# Substitutions in a minibinder against an HTH LytTR-type domain-containing protein

The target was an HTH LytTR-type domain-containing protein from Bacteroidales.

Target sequence: MERYLIIKTRDELLRIKIGQILYFEADRNYTKLLLSNGIQFTFAINIGKIEELLETQVAGSNAILMRVGKSHIINKNHILQINLPKQKLLLLMQDGKPKELVISKDPLKILKETLEKEMRKPEEPKVVTE

Starting minibinder: QEEDEDVSSEELSRLLPEVEEYPEEDRREFWREFKRRLQRELGGEDFNNQFIDFRDKARLFRRVFRRFKRRKRREAQ

This is the structural model for those sequences.
């Protein structure tokens, strides 16, 4: 199923396939977008606004894209490795080459815990019957 | 160790640098093969558009890398 994010600025209109997003990264008053094919865009839109656009435009975007700390929105489907001691996140680009990000330990730990819940958690909610 | 077992974070941290020890051309070959297998075995023309379990990616990486290492050893003989 193809899902798109539309980013409209004063001078541009971009229509971006969600699956092509590798990450967003905050850079002061701008947000950088890296696509999995290596193409990069820079928007004069803060990353919190990008998160809002995803939530309003793309039903279920949080299954694929996750806010990580103050500075990143990461595509979880591209993750190959989370390295807490080294504070590194390794993402797969479209050509297969890895892209490395440096992310602070606390947000990286939250990401790791989130992925572990999604992979396998044996605990099920207790069902209450009347 | 076992092909069906999950790849631990420690094991993946050992294996990934091993790829970097190969010449650039070999590294490109490996990553291209891994991408091809990821697309074929895990169900996507563009794996960017489909949810792919992190554990399945790591197991596939280990399997492809083991085969790649064997091939390079044979080529060196």
């Amino acid at each position: 199923m193809e899902r798109y994010l539309i980013i409209k600025t004063r001078d541009e209109l971009l229509r971006i396939k969600i699956g092509q997003i590798l990450y967003f990264e905050a850079d002061r008053n701008y947000t950088k977008l890296l696509l999995s094919n290596g193409i990069q865009f820079t928007f004069a839109i803060n990353i919190g606004k990008i998160e809002e656009l995803l939530e309003t435009q793309v039903a279920g975007s949080n299954a694929i894209l996750m806010r990580v700390g103050k500075s990143h929105i990461i595509n979880k489907n591209h993750i190959l490795q989370i390295n807490l001691p080294k504070q590194k996140l390794l993402l797969l680009m479209q050509d297969g080459k890895p892209k490395e990000l440096v992310i602070s330990k606390d947000p990286l730990k939250i990401l790791k815990e989130t992925l572990e819940k999604e992979m396998r958690k044996p605990e099920e909610p207790k069902v209450v019957t009347e | 160790q076992e092909e069906d077992e999950d790849v631990s974070s420690e094991e993946l941290s050992r294996l990934l640098p091993e790829v970097e020890e190969y010449p650039e051309e070999d590294r490109r070959e490996f990553w291209r093969e891994f991408k091809r297998r990821l697309q074929r075995e895990l169900g996507g023309e563009d794996f960017n558009n489909q949810f792919i379990d992190f554990r399945d990616k790591a197991r596939l990486f280990r399997r492809v890398f083991r085969r790649f290492k064997r091939r390079k050893r044979r080529e060196a003989q």

Every structure and binding effect described here was computed, and none was measured.

Round 1. Binder Lys35, in helix 2, went to Tyr, and loop residue Asn48 to Asp. The starting design had no reliable pose from which to read their contacts. When these went into the binder, predicted affinity rose sharply. Tyr35 hydrogen-bonded to target Ser36 and lay against Ser36, Leu92, Met93 and Gln94, while Asp48 made a backbone hydrogen bond to target Arg3. A ring tipped with a hydroxyl plausibly suited that partly greasy, partly polar patch, though the substitutions shared the credit. This design became the template, the best so far and the basis for further substitutions.

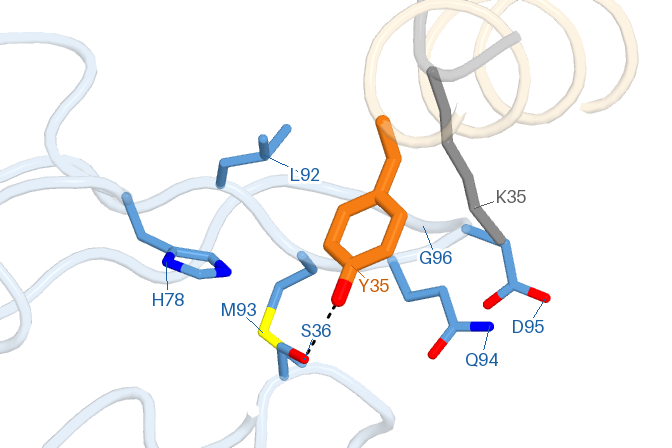
Binder Lys35 to Tyr, with the old side chain gray, the new one orange, and target residues including Ser36, Leu92 and Gln94 blue. The close-ups each come from a single predicted structure, whose polar contacts are dashed; the description keeps to bonds found in a majority of the models.

Round 2. In the binder's loop, Glu45 went to Arg and Ile52 to Leu. Glu45 had sat near the like-charged target Glu2, and Ile52 had met target Asn77 through packing and a backbone hydrogen bond. Binding was predicted to weaken relative to the template. Arg45 found no lasting partner, and Leu52 kept the hydrogen bond but lost the packing, so isoleucine's branching may have fitted better. Neither was kept.

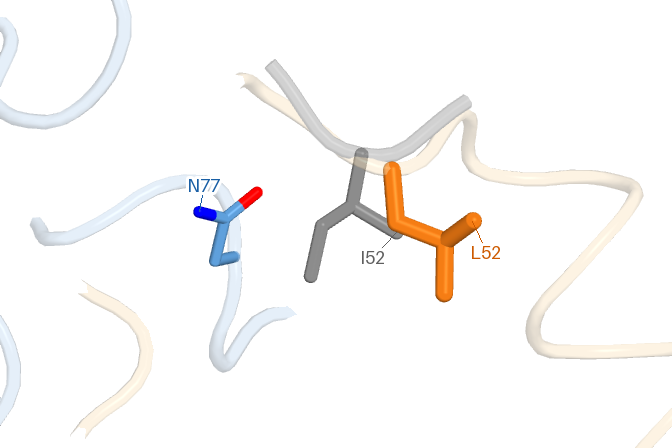
Binder Ile52 to Leu, beside target Asn77.

Round 3. Binder Trp31 went to Tyr and Gln50 to Asp. From helix 2, Trp31 had covered target Leu80, Leu92, Gly96 and Pro98, while Gln50, in the loop, had a backbone hydrogen bond to target Asn77. For this variant, the predicted strength of binding grew. Asp50 formed a salt bridge with target Arg3. Tyr31 gave up only Leu80, which binder Phe34 and Phe61 now touched. The charge pair, the repacking around a smaller ring, or both could have helped, and both substitutions joined the template.

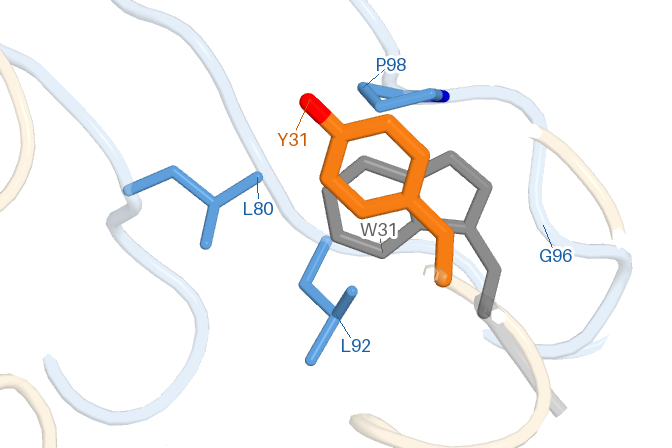
Binder Trp31 to Tyr, with target Leu80, Leu92, Gly96 and Pro98.

Round 4. Binder Glu10, in helix 1 and without a regular target contact, went to Thr. Arg32, which had rested on target Asp95 and hydrogen-bonded to its backbone, went to Phe. With these in the binder, predicted affinity fell steeply. Thr10 stayed unengaged, and Phe32 only grazed target Gln94 and Gly96. A phenyl ring cannot donate arginine's hydrogen bond, which probably contributed.

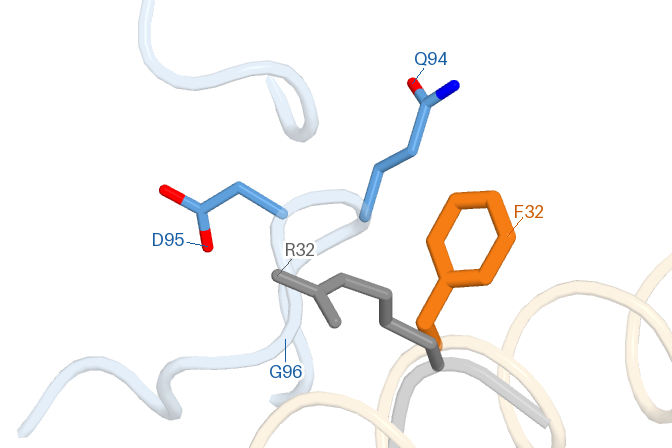
Binder Arg32 to Phe, near target Gln94, Asp95 and Gly96.

Round 5. Binder loop residues Asp48 and Asp53 both went to Pro. Asp48 had its backbone bond to target Arg3, and Asp53 had touched target Met119 and hydrogen-bonded to the Arg120 backbone. The prediction was for much weaker binding than the template's. Pro48 lay against target Gly19 and Asn77 instead, and Pro53 held nothing. Proline lacks an amide hydrogen and restricts the backbone, so it may have reshaped the loop.

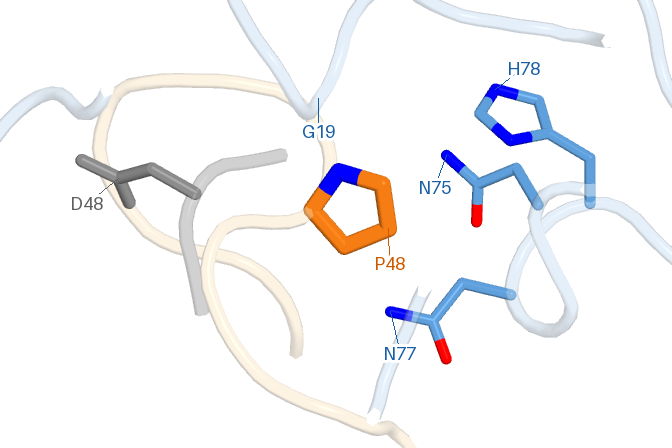
Binder Asp48 to Pro, with the old binder overlaid on the new pose, near target Gly19 and Asn77.

Round 6. Binder Asp50 went to Trp and Ile52 to Asn, replacing the partners of target Arg3 and Asn77. For this variant, the modelled strength of binding shrank greatly. The pose shifted, Trp50 just brushed Asn77, and Asn52 made no stable contact. Losing the salt bridge and the hold on Asn77 together probably loosened the loop.

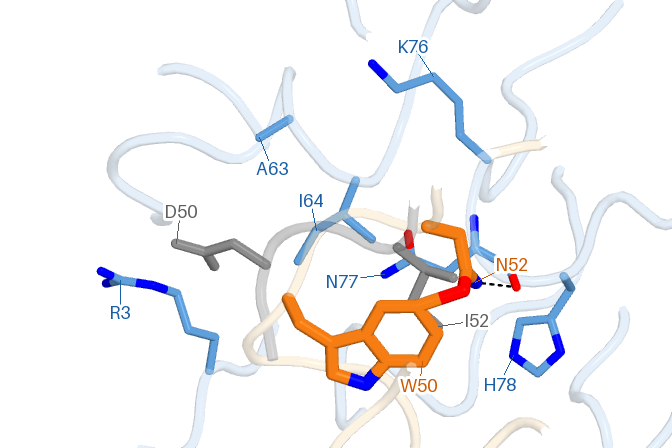
Binder Asp50 to Trp and Ile52 to Asn, with target residues including Arg3 and Asn77.

Round 7. Binder Arg28, in helix 2 against the like-charged target Lys97, went to Asp, and Asp50, paired with target Arg3, went to Glu. When these were introduced, predicted affinity fell. Asp28 scarcely reached target Gly96 and Lys97, and Glu50 traded the salt bridge for a backbone hydrogen bond to target Asn77. Aspartate at 28 was perhaps too short to profit from the opposite charge.

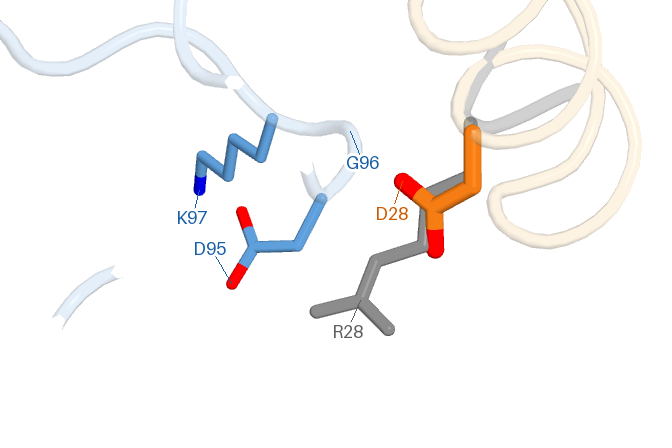
Binder Arg28 to Asp, near target Asp95, Gly96 and Lys97.

Round 8. Binder Asp6, a loop residue with no steady partner, went to Phe, and Phe34, which had lain on target Leu80 and Leu92, went to Val. Computed binding weakened greatly relative to the template. Phe6 gained no contact, and Val34 reached only Leu92. Valine is hydrophobic too, but was probably too small to span both leucines.

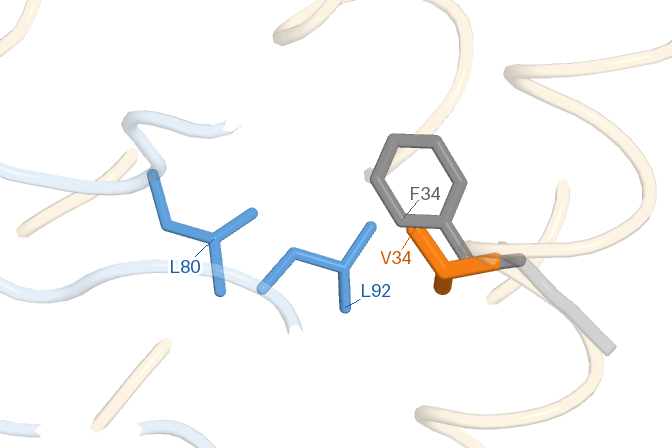
Binder Phe34 to Val, with target Leu80 and Leu92.

Round 9. Binder Asp46 went to Arg and Phe61 to Trp. Asp46, in the loop near target Glu2, had formed a salt bridge with target Lys17, and Phe61, in helix 3, had rested on target Leu80. For this pair, the expected strength of binding shrank sharply. Arg46 had no lasting contact, Trp61 hardly met Leu80, and binder Asp50 lost its bridge to target Arg3. New hydrogen bonds elsewhere in the loop apparently could not offset two broken charge pairs and poorer packing.

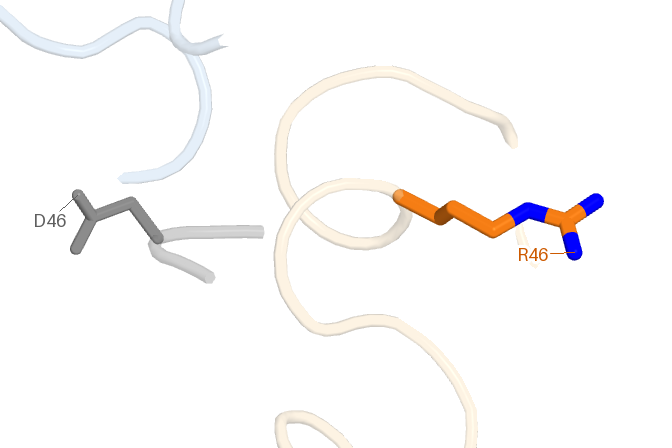
Binder Asp46 to Arg, with the old binder overlaid on the new pose and no target residue close enough to draw.

Round 10. Binder Asp53 went to Pro and Arg55, in helix 3, to Gln. Both had touched target Met119 and hydrogen-bonded to the Arg120 backbone. When these entered the binder, predicted affinity dropped a long way. Pro53 disengaged, Gln55 only skimmed Met119, and binder Phe54 came off target Ile79. The junction of the loop and helix 3 seemed to work as a unit.

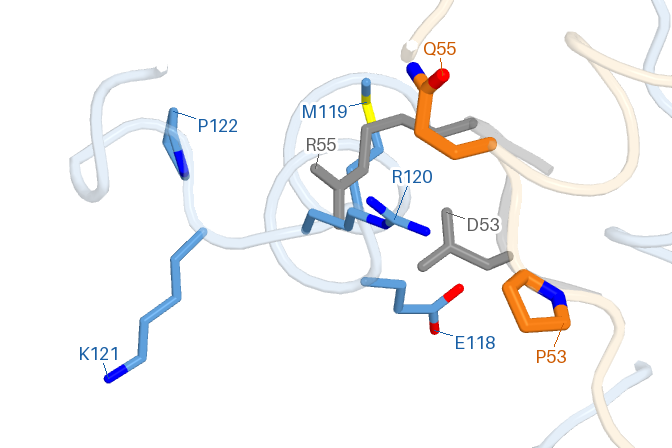
Binder Arg55 to Gln and Asp53 to Pro, beside target Glu118 through Pro122.

Round 11. Binder Ser8, a loop residue grazing target Met119, went to Met, and Tyr31, on target Leu92, Gly96 and Pro98, went to Leu. Predicted binding was weaker than the template's. Both new residues kept the same partners, so their own contacts did not explain it. Binder Phe61 left target Leu80, hinting at an indirect cost.

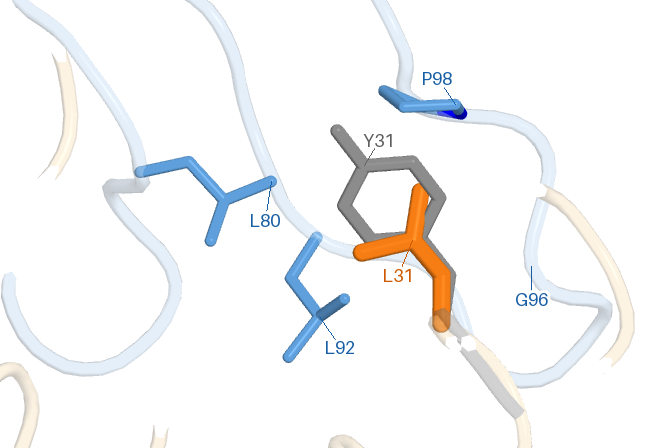
Binder Tyr31 to Leu, with target Leu80, Leu92, Gly96 and Pro98.

Round 12. In binder helix 3, Asp56 went to Tyr and Lys57 to Phe. Asp56 had a salt bridge with target Arg120, and Lys57 had hydrogen-bonded to the backbone of target Lys76, Asn77 and Ile79. For this variant, the computed strength of binding shrank severely. Tyr56 found no partner, and Phe57 settled on target Leu80, which binder Phe34 lost. Lysine's ammonium group suits a cluster of backbone carbonyls, and the rings probably could not make up for the missing polar bonds.

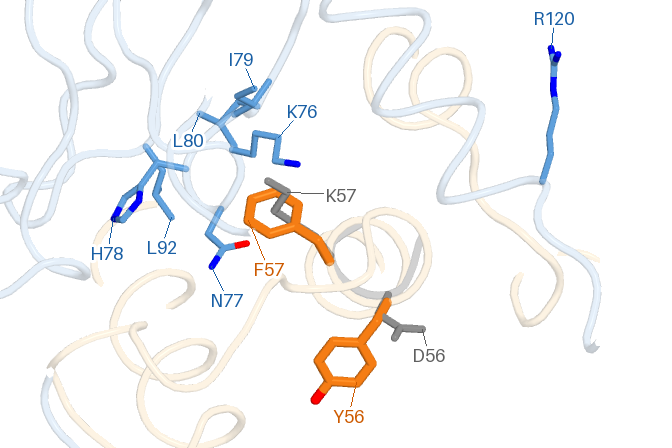
Binder Lys57 to Phe and Asp56 to Tyr, with target residues including Asn77, Leu80 and Arg120.

Round 13. Binder Ser9, in faint contact with target Met119, went to Arg, and the unengaged Glu10 went to Ile. With both in place, predicted affinity fell. Neither new residue held the target, leaving no direct explanation, although binder Phe34 and Phe61 both slipped off target Leu80.

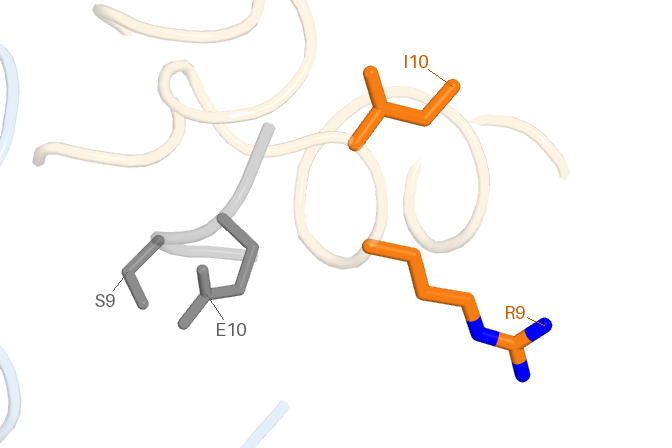
Binder Ser9 to Arg and Glu10 to Ile, with the old binder overlaid on the new pose and no target residue near enough to show.

Round 14. Binder Ser13, in helix 1 and just reaching target Gln81, went to Tyr, and Asp53, the partner of target Met119 and Arg120, went to Ala. Modelled binding weakened relative to the template. Tyr13 lay against Gln81 and hydrogen-bonded to the backbone of target Ile82, but Ala53 held nothing and binder Arg55 no longer rested on Met119. Those losses may have outweighed the tyrosine's gains.

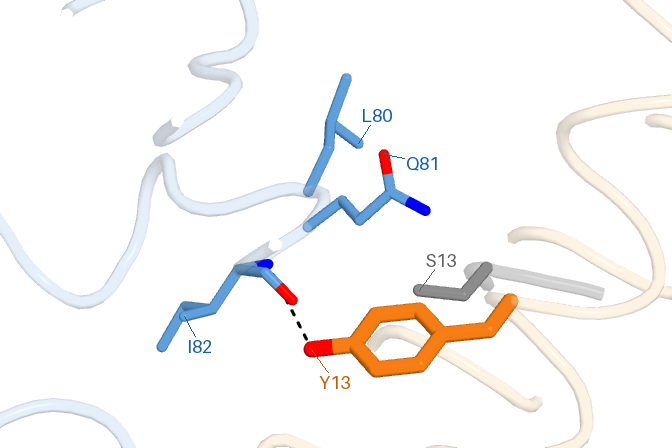
Binder Ser13 to Tyr, near target Leu80, Gln81 and Ile82.

Round 15. Binder Arg55, which had engaged target Met119 and Arg120, went to Gly, and Phe61, on target Leu80, went to Met. For this variant, the predicted strength of binding shrank. Gly55 kept only a trace of contact with Met119, and Met61 let go of Leu80. Either loss could have mattered, as could glycine's tendency to destabilize helices.

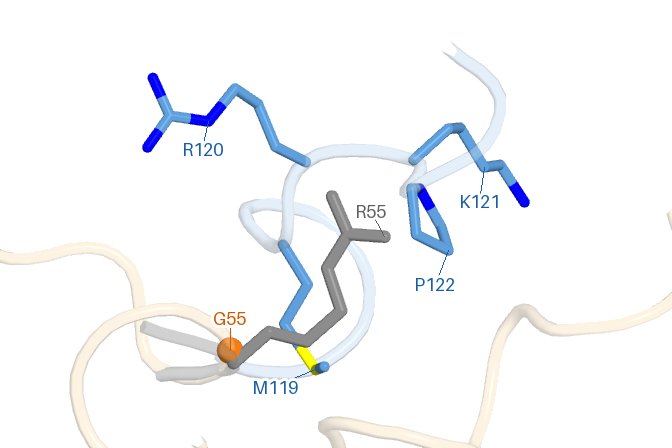
Binder Arg55 to Gly, beside target Met119 through Pro122.

Round 16. Binder Asp6 and helix 1 residue Pro17 both went to Glu. Neither had touched the target consistently. When the glutamates went in, predicted affinity declined. They made no lasting contacts either, and although binder Tyr31 came away from target Leu92, the cause remained unclear.

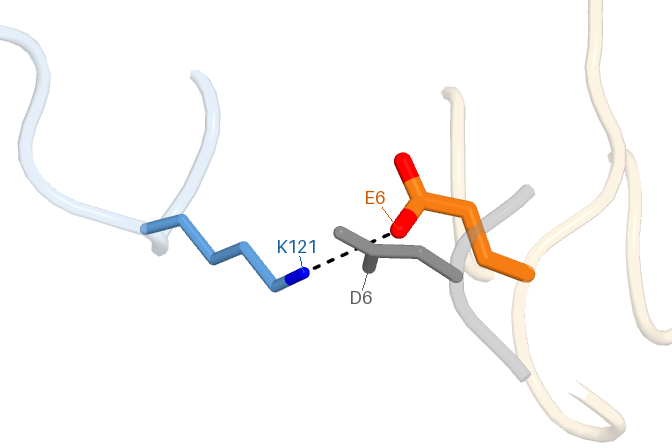
Binder Asp6 to Glu, with the old binder overlaid on the new pose, near target Lys121.

Round 17. Binder Tyr35 went to Arg and Asp50 to Glu. Tyr35 had nestled among target Ser36, His78, Leu92, Met93 and Gln94, and Asp50 had paired with target Arg3. Binding was predicted to be far weaker than the template's. Arg35 kept only Leu92 and Gln94 and lost the hydrogen bond to Ser36. Glu50 retained the salt bridge this time, which pointed toward the missing ring without isolating it.

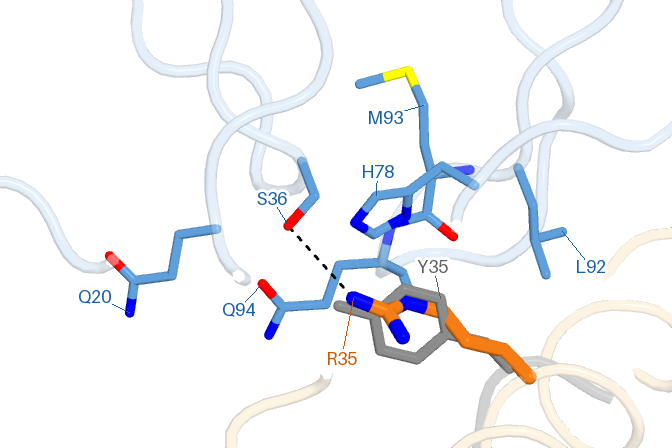
Binder Tyr35 to Arg, with target residues including Ser36, His78, Leu92 and Gln94.

Round 18. Binder Arg27, in helix 2 and brushing target Gly96, went to Glu, and Asp50, the partner of target Arg3, went to Leu. For this variant, the expected strength of binding shrank greatly. Glu27 only grazed target Lys97, and Leu50 made a backbone hydrogen bond to target Asn77. The pose moved, and binder Tyr35 and Asp46 lost their packing on target Ser36 and Lys17, respectively. As in round 6, a hydrophobic residue at 50 may have unsettled the wider interface.

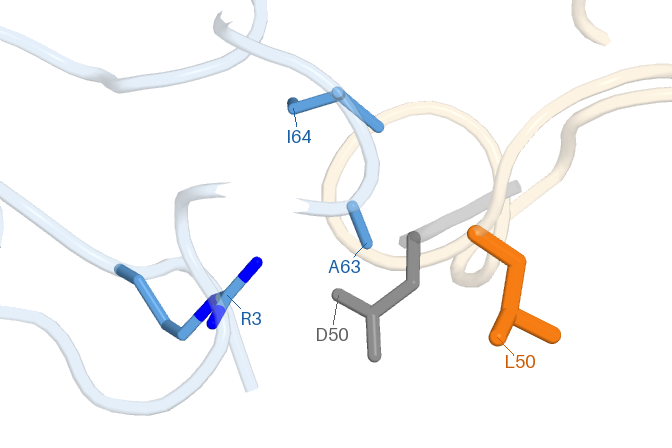
Binder Asp50 to Leu, with target Arg3, Ala63 and Ile64.

The best design was the template from round 3, carrying Trp31 to Tyr, Lys35 to Tyr, Asn48 to Asp and Gln50 to Asp. It had a confidently modelled interface and was predicted to bind far better than the start.

Final sequence: QEEDEDVSSEELSRLLPEVEEYPEEDRREFYREFYRRLQRELGGEDFDNDFIDFRDKARLFRRVFRRFKRRKRREAQ

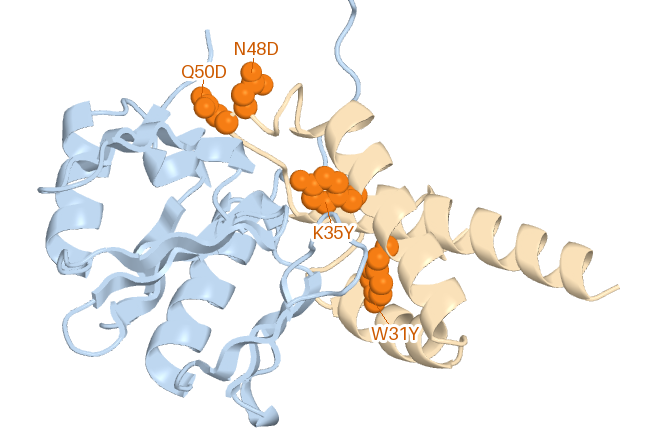
The whole final complex, with the target pale blue, the binder pale orange, and side chains that differ from the start as orange spheres.

The predictions favored aromatic binder residues around target Leu80 and Leu92: Tyr31, Phe34 and Phe61, along with Tyr35, which also hydrogen-bonded to target Ser36. They favored aspartates at binder positions 46, 50 and 56, facing target Lys17, Arg3 and Arg120, respectively. They also favored binder Arg32, Asp53, Arg55 and Lys57 as polar partners for the target's backbone, with Asp48 and Ile52 securing the loop. Because substitutions came in pairs, each single preference remained an inference.

The predictions argued against prolines in that loop, hydrophobic residues at 50, charge reversal at 46, non-aromatic replacements for the interface rings, and trading hydrogen-bonding side chains for hydrophobic bulk.